Mutating a minibinder against bacterial D-aminoacyl-tRNA deacylase

The target is a bacterial D-aminoacyl-tRNA deacylase, with this sequence: MRALLQRVQGASVAIQGDTIASIGPGLLVFLGIKKGDTDDHVQYLAKKVLQCRLFVSDNQKMGQDIRQVGGEILVVSQFTLYGNCRKGNRPSFDDAAPPQQAEDLYRHFLSQLKGAYDRVQAGKFAANMQVSLTNDGPVTLLLEHP

The starting minibinder has this sequence: SLLILQARASKGVTLTTTYRRNPDGFTVEVTIRVGGRSKTVREEASAASARRARAFARRVERAARELGASAEVFLLFFDR

The predicted pose of the binder on its target:
Amino acid sequence: MRALLQRVQGASVAIQGDTIASIGPGLLVFLGIKKGDTDDHVQYLAKKVLQCRLFVSDNQKMGQDIRQVGGEILVVSQFTLYGNCRKGNRPSFDDAAPPQQAEDLYRHFLSQLKGAYDRVQAGKFAANMQVSLTNDGPVTLLLEHP
Amino acid sequence: SLLILQARASKGVTLTTTYRRNPDGFTVEVTIRVGGRSKTVREEASAASARRARAFARRVERAARELGASAEVFLLFFDR
């Protein structure tokens, strides 16, 4: 399971030109779910998203987590985190989980975050989304649990 | 493969990155705004080549200079 985190000044999700979710300063989380992922992977990564010290403290060091700074979280499901081109130039997503398994784990991931923090928004699972952001820093981190 | 862009811009300049799925991969679009002026730079299937990704970064930085601004684009390439 992969969570790609970008520290943002803001981020949004739109479907057919309509904004369905938007955050101010915080984290944009691209969640990728592979075959064989479990609820333990969800629990591990959700905890890591909340505990990663990616925000500048008063001493100009990255010593604070998302909850300490009161930032917002936007979660989007992103099956392309398991994309590869090993069969020519066309991307292959064979390592991505089946849609129903991916939706169940995605909903569990959101439930874990929302159970621990109230400033959590999400895109629409399996929708054709436009994901927009403005970097803060920039700071980008890939979290992975094999 | 996954390509992610990070950007830093001069003060008073906004860079908005938009990711969009397409049949052959992702479209990445960067809009540079300086006051009431803007430019948009687009790339499709950017994960196929590090060379194309670097060329895209240079296009974004050039578009910022054309608006009288500066931007620094960083590319993160994840091969798994």

All structures and binding changes described here come from computation, not from measurements at the bench.

For the R8D variant, binding to the target probably deteriorates sharply. Arg8, on the binder's first strand, rests against the target's Pro138, which the shorter aspartate only grazes. The binder shifts, and although its Thr18 gains contact with target Gln130, it loses a hold on target Leu81 and hydrogen bonds to Gly83 and the Thr140 backbone. Either arginine's reach or its charge could matter here. The starting design remains the parent sequence.

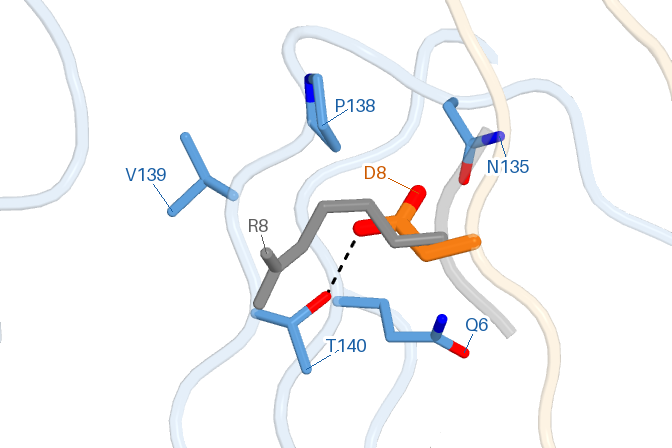
R8D near target Pro138 and Asn135, with the old binder laid onto the new pose, the old side chain gray, the new one orange and target residues blue. In every panel, a dashed line is a polar contact in that particular model; the text goes by what most predictions agree on, which may be fewer bonds.

Predicted engagement of the target falls steeply with F74I+R80D. In the parent sequence, Phe74 on the fifth strand lies against target Pro138, while the terminal Arg80 just brushes target Arg2. The variant cannot be placed reliably, so there are no new contacts to compare. Aromatic rings stack well on proline, making the loss of Phe74 a plausible cause, but the two mutations are not tested separately.

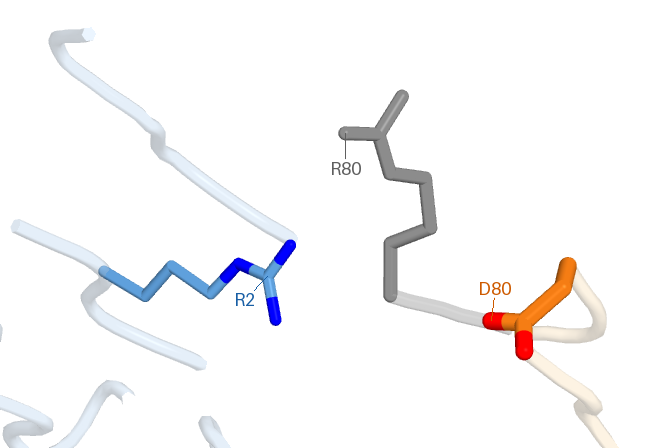
R80D beside target Arg2, with the variant laid onto the earlier design's pose.

The calculations indicate that S1L+R8E+T14V disfavors complex formation. Leu1 keeps the backbone hydrogen bond that Ser1 makes to target Gly83, and Val14, like the threonine before it, barely reaches the target. Glu8, however, has no lasting contact with Pro138. The binder moves, and its Leu76 and Phe78 come away from target Thr140 and Leu4. This echoes the earlier acidic replacement of Arg8, though the other mutations may contribute.

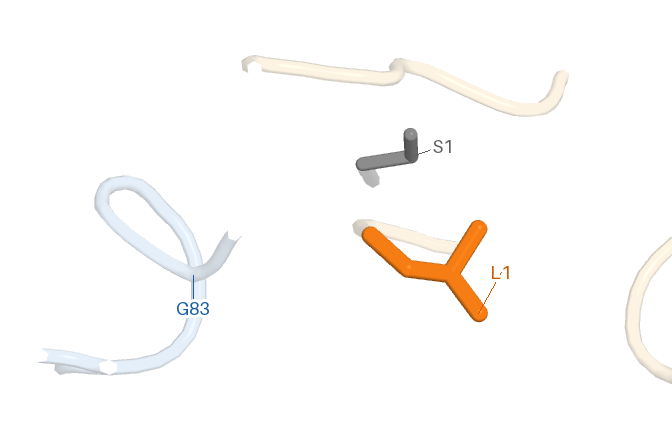
S1L next to target Gly83.

R21N+P23A likely makes a tighter binder than the parent sequence. Arg21, on the second strand, leans on target Phe79, whereas Asn21 only skims Phe79, Asn128 and Met129. Loop position 23 stays clear of the target with either residue, and Ser1 loses its bond to Gly83. These contacts do not explain the gain. Both mutations are carried into the new parent sequence.

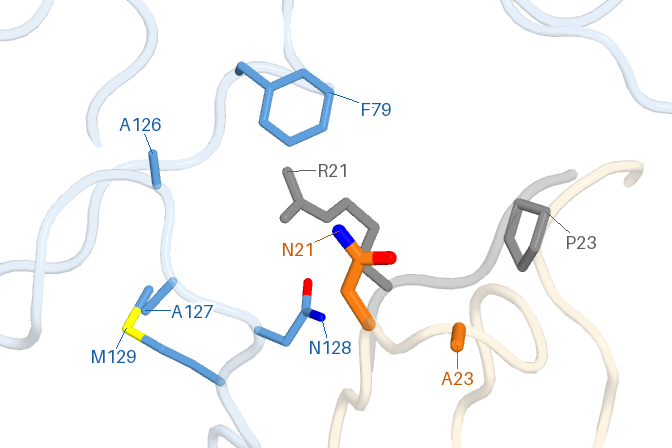
R21N+P23A, with target Phe79, Asn128 and Met129 nearby.

With A7V+R8A+Y19L, binding probably becomes much weaker. Val7 touches target Pro138 but lacks the backbone hydrogen bond of Ala7 to Asn135, and Ala8 hardly reaches the proline that Arg8 covers. On the second strand, Leu19 preserves the backbone pairing with target Val131 but gives up the tyrosine ring's contacts with Phe30 and Leu133. The binder shifts, also loosening its first strand from target Leu4, Gln6 and Leu81. With both strands disturbed, no single mutation can take the blame.

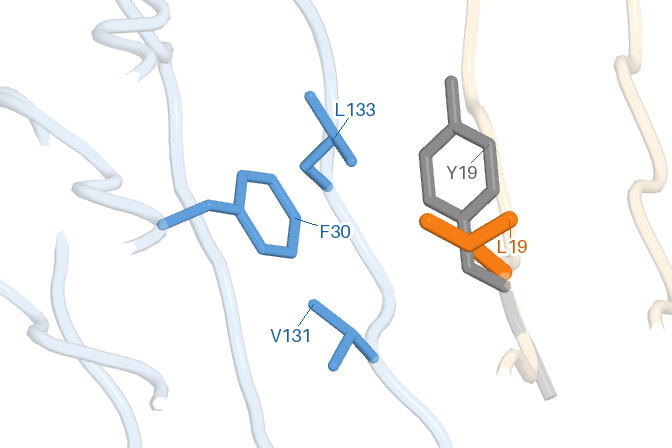
Y19L facing target Phe30, Val131 and Leu133.

Modelled engagement of the target strengthens with R20Q. Arg20 simply lies against target Gln130. Glutamine keeps that contact and adds hydrogen bonds to both Gln130 and Asn128. Its amide can donate and accept hydrogen bonds, which probably suits these neighboring amides better than arginine, whose side chain only donates. R20Q joins the parent sequence.

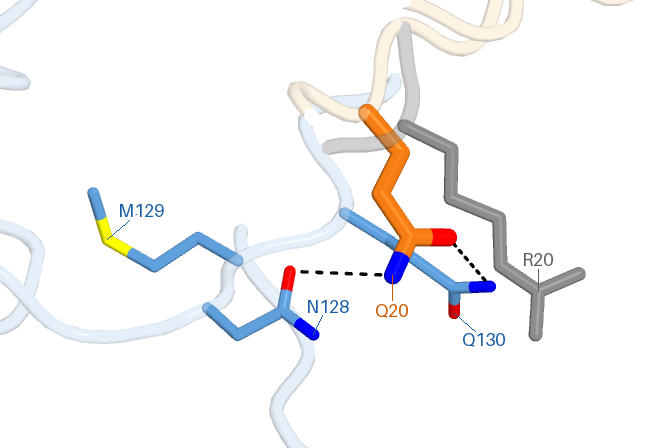
R20Q alongside target Asn128, Met129 and Gln130.

According to the calculations, L15V works against complex formation. The backbone of Leu15, on the second strand, hydrogen-bonds to target Thr134. Val15 loses that bond and only brushes Leu133 and Thr134. Valine normally sits well in strands, but branching so close to the backbone may alter how this stretch meets the target. Leu15 stays.

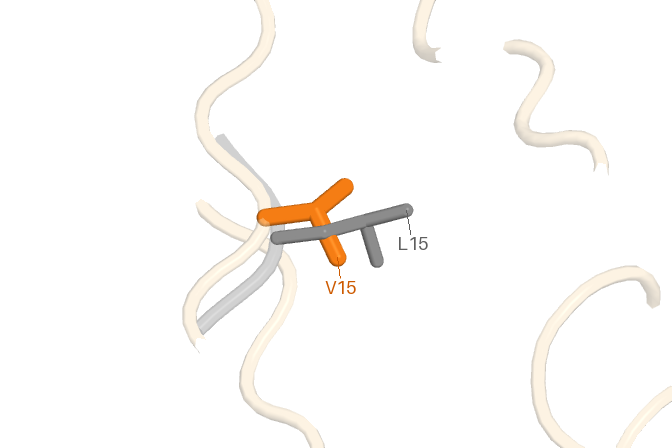
L15V, with no target residue close enough to be drawn.

A47K+A48F+L76N is expected to give a far looser binder. Ala47 sits in a loop against target Asn89, a contact that lysine fails to keep, and position 48 has no stable contact before or after. On the fifth strand, Asn76 loses the packing of Leu76 against target Thr140. The backbone bond from binder Leu5 to target Gln6 also disappears. A polar amide is probably a poor substitute for leucine's nonpolar surface, although the loop mutations could share responsibility.

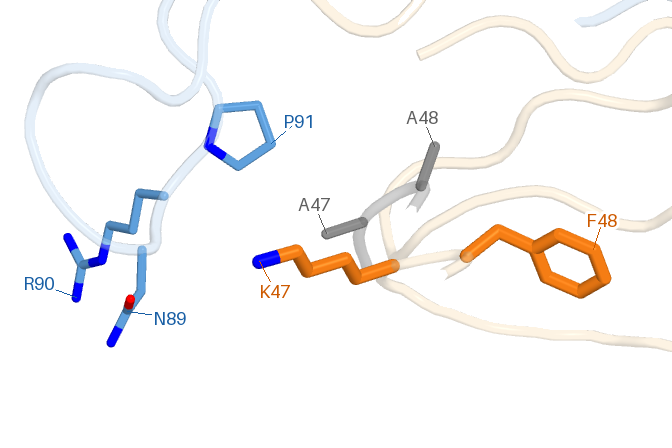
A47K+A48F near target Asn89, Arg90 and Pro91.

For Y19F+Q20D, binding probably suffers badly. Phe19 retains the backbone pairing with target Val131 and packs against Phe30, Val131 and Leu133, so the ring still fits without its hydroxyl. Asp20, shorter than glutamine and charged, loses the hydrogen bonds to Asn128 and Gln130. As the binder shifts, Asn21 pairs with target Met129, but backbone bonds to Asn135 and Thr134 break and Phe74 leaves Pro138. The contacts cast more suspicion on the aspartate, without proving it responsible.

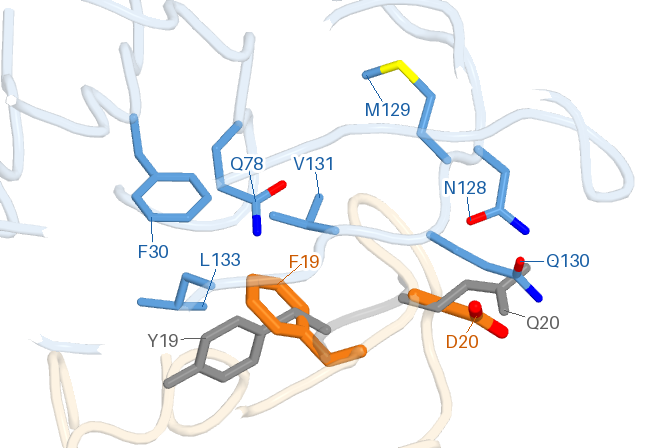
Y19F+Q20D, with target Phe30, Leu133, Asn128 and Gln130 among the surrounding residues.

Predicted engagement wanes in the Q20S+A48P variant. Serine can form hydrogen bonds, but it seems too short to replace those of Gln20 and only grazes target Phe79, Met129 and Gln130. Pro48, like Ala48, stays off the target, though it could reshape its loop. Binder Phe26 gains contact with target Thr80, while Leu15 loses its bond to Thr134. The parent sequence keeps Gln20 and Ala48.

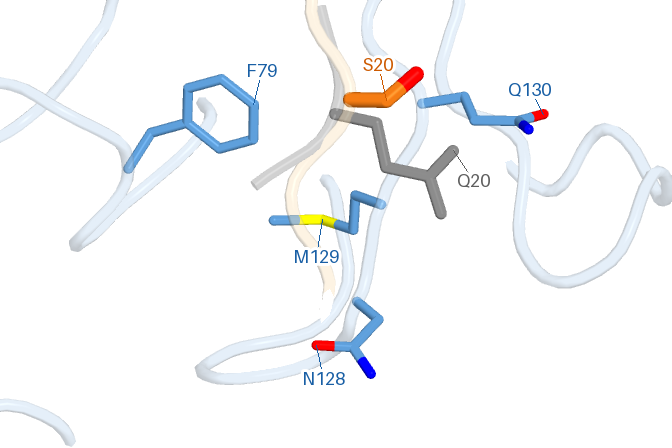
Q20S near target Phe79, Asn128, Met129 and Gln130.

The calculations suggest that I4M+Q6D+A7V favors complex formation. All three mutations lie on the first strand. Ile4 touches target Leu4, and the longer, flexible methionine reaches Phe30 as well. Binder Gln6 packs against Pro138 and hydrogen-bonds to Thr140. Asp6 keeps both interactions, adds packing and a hydrogen bond with Asn135, and also bonds to the Val139 backbone. Val7 retains alanine's backbone bond to Asn135.

The binder shifts, giving up contacts with target Ser132, Thr134 and Leu142 through its Thr18, Thr16 and Phe78. A compact carboxylate among hydrogen-bond donors is an appealing explanation for the gain, but the credit belongs to the set. All three mutations enter the parent sequence.

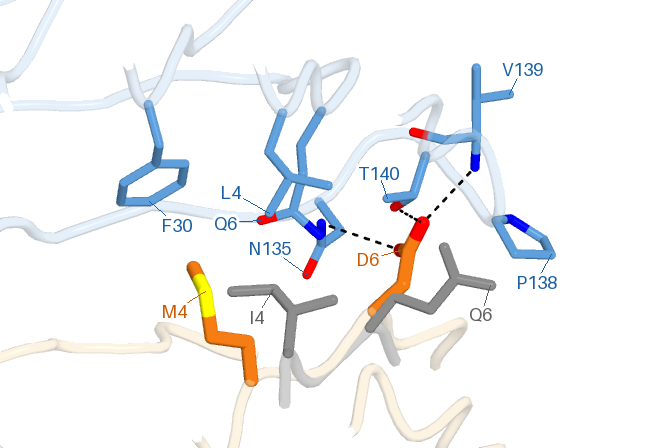
Q6D and I4M among target Leu4, Phe30, Asn135, Pro138, Val139 and Thr140.

M4V+Y19L likely loosens binding relative to this new parent sequence. Val4 touches target Leu4 and Gln6 but no longer Phe30. Leu19 again keeps its backbone pairing with Val131 while losing the ring's contacts with Phe30 and Leu133, so neither position now covers Phe30. Binder Leu2 picks up contacts with target Gln78 and Leu81, but Gln20 loses its hydrogen bond to Gln130.

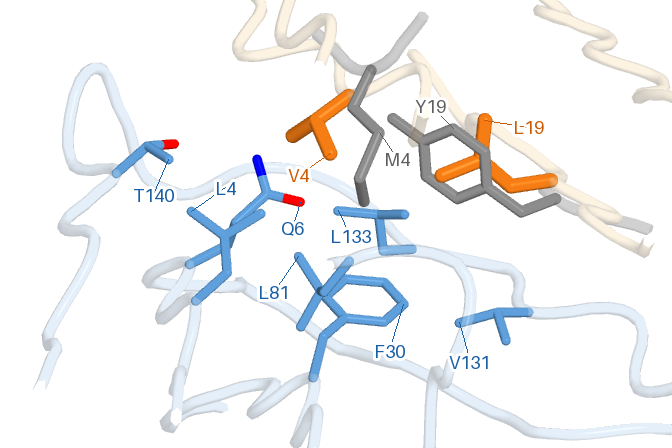
Y19L and M4V around target Leu4, Gln6, Phe30 and Leu133.

For the M4L+F78W variant, binding probably declines. Leucine at binder position 4 keeps contact with target Leu4 but falls short of Phe30, and Asp6 no longer packs against Asn135. Phe78 has no persistent target contact in the parent sequence, whereas the larger Trp78 reaches target Arg2, Leu4, Leu81 and Leu142. Covering more of the target is not enough to improve the prediction, and the contacts do not settle which mutation is costly.

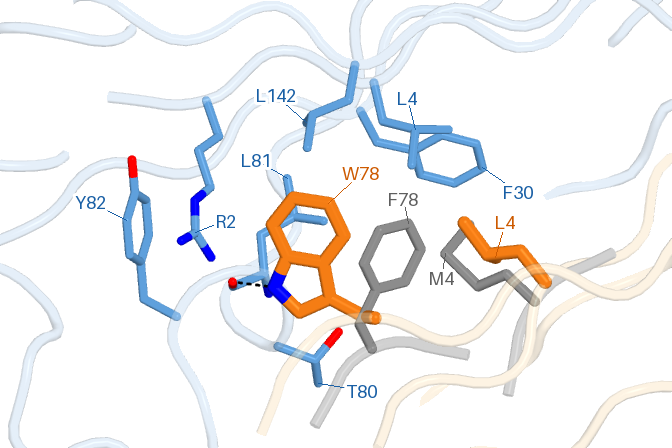
F78W and M4L near target Arg2, Leu4, Phe30, Leu81 and Leu142.

Computed engagement of the target weakens with L2R+R8Y. Leu2 only brushes target Thr80 and Leu81, while Arg2 packs against Thr80. Tyr8 lies on Pro138 as Arg8 does, and binder Phe78 regains Leu142. The contacts offer no clear reason for the decline, so touching Pro138 from position 8 is no guarantee of a good outcome.

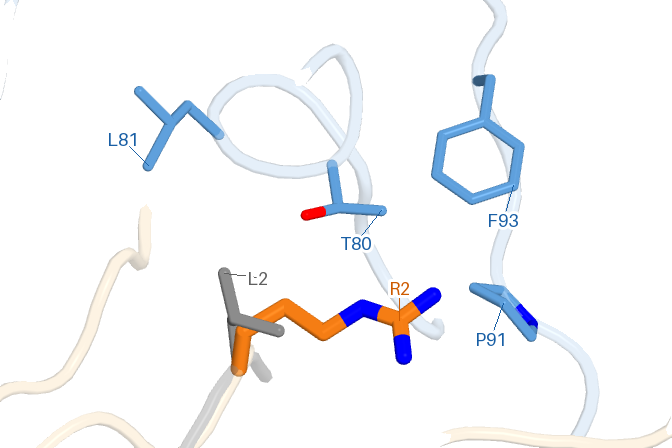
L2R beside target Thr80 and Leu81.

The calculations point to M4V+Y19L+A55R hindering complex formation. Position 55, in the binder's helix, has no lasting target contact as alanine or arginine. The other mutations behave as before: Val4 loses Phe30, and Leu19 loses Phe30 and Leu133 while staying paired with Val131. Gln20 trades its hydrogen bond to target Gln130 for one to Asn128. The added arginine does not rescue the pair.

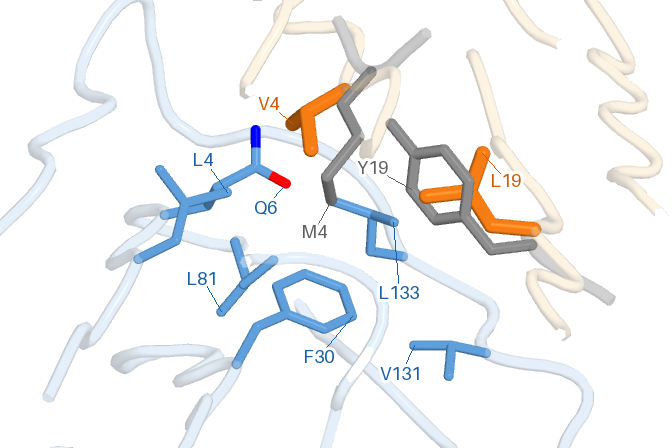
Y19L and M4V with target Leu4, Gln6, Phe30, Val131 and Leu133.

M4V alone likely leaves the binder neither tighter nor looser. Val4 packs against target Leu4 and Leu81 instead of Leu4 and Phe30. The binder shifts, bringing its Leu3 and Leu5 onto target Tyr82 and restoring the bond from Thr16 to Thr134. In exchange, some contacts with Asn135 disappear and Tyr19 leaves Phe30.

Since valine is tolerated here, Y19L is the likelier cause of the decline in M4V+Y19L. And since this variant manages without Phe30 contacts from either position, the tyrosine's packing on Leu133 may be what matters more. The parent sequence keeps Met4.

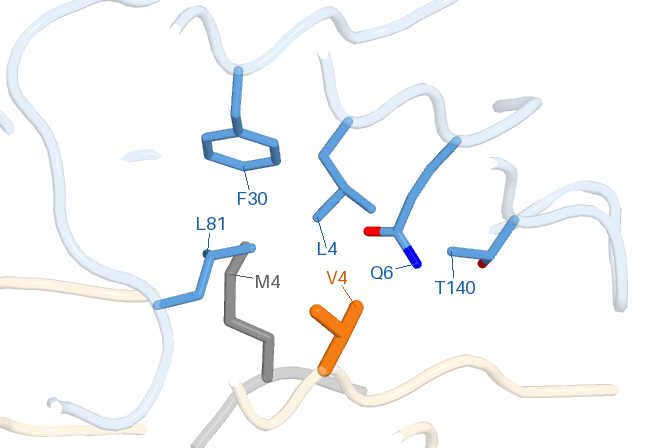
M4V near target Leu4, Phe30 and Leu81.

With R8D+S49F+F78V, binding to the target probably worsens. This time Asp8 does pack against Pro138. Val78 gains contact with target Leu142, and loop position 49 remains off the target. Binder Leu5 takes over from Val7 in bonding to Asn135, but the hydrogen bonds from Leu15 to Thr134 and from Gln20 to Gln130 are lost. The result agrees with R8D alone, although it cannot be assigned to that mutation.

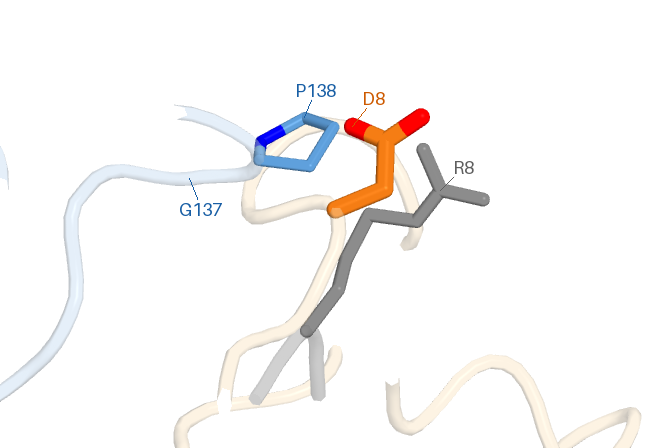
R8D next to target Gly137 and Pro138.

The best design overall therefore combines I4M+Q6D+A7V with R20Q and R21N+P23A. It is predicted to bind far better than the starting design, and its interface is modelled with confidence.

Its sequence is: SLLMLDVRASKGVTLTTTYQNNADGFTVEVTIRVGGRSKTVREEASAASARRARAFARRVERAARELGASAEVFLLFFDR

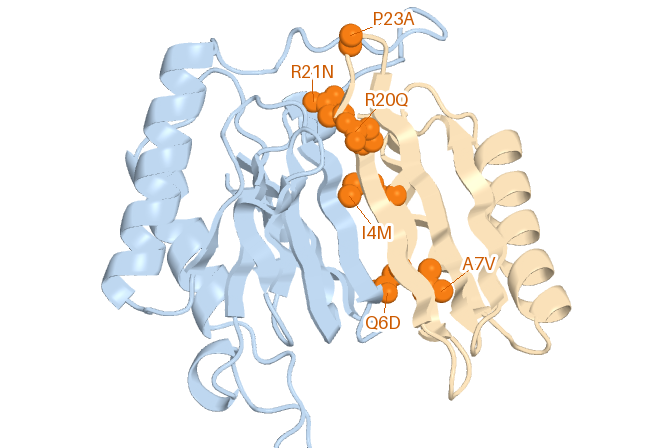
The final complex, with the target pale blue, the binder pale orange and side chains that differ from the start shown as orange spheres.

Against this target, the predictions favor a binder that lays a strand along target residues 129 to 134, with backbone hydrogen bonds from Leu15 to Thr134, Thr17 to Leu133, Tyr19 to Val131 and Asn21 to Met129. On that strand, they favor leucine over valine at 15, an aromatic ring over Leu133 at 19, and a glutamine at 20 that can hydrogen-bond to Gln130.

On the binder's first strand, the favored arrangement has a nonpolar residue at 4 against target Leu4, with methionine and valine about equal. Asp6 bonds to Asn135, Val139 and Thr140, while the backbones of Leu5 and Val7 hold target Gln6 and Asn135. Arg8 and Phe74 cover Pro138, and Leu76 rests on Thr140.

The clearest predicted liabilities are aspartate at 8 and valine at 15, each unfavorable on its own, followed by leucine at 19. Short side chains at 20, loss of the ring at 74 and a polar residue at 76 also look worth avoiding, though they are only tested alongside other mutations. Extra bulk at 78 brings no predicted benefit in the variant that tries it, so the calculations favor preserving the strand pairing and its well-matched side chains over simply touching more of the target.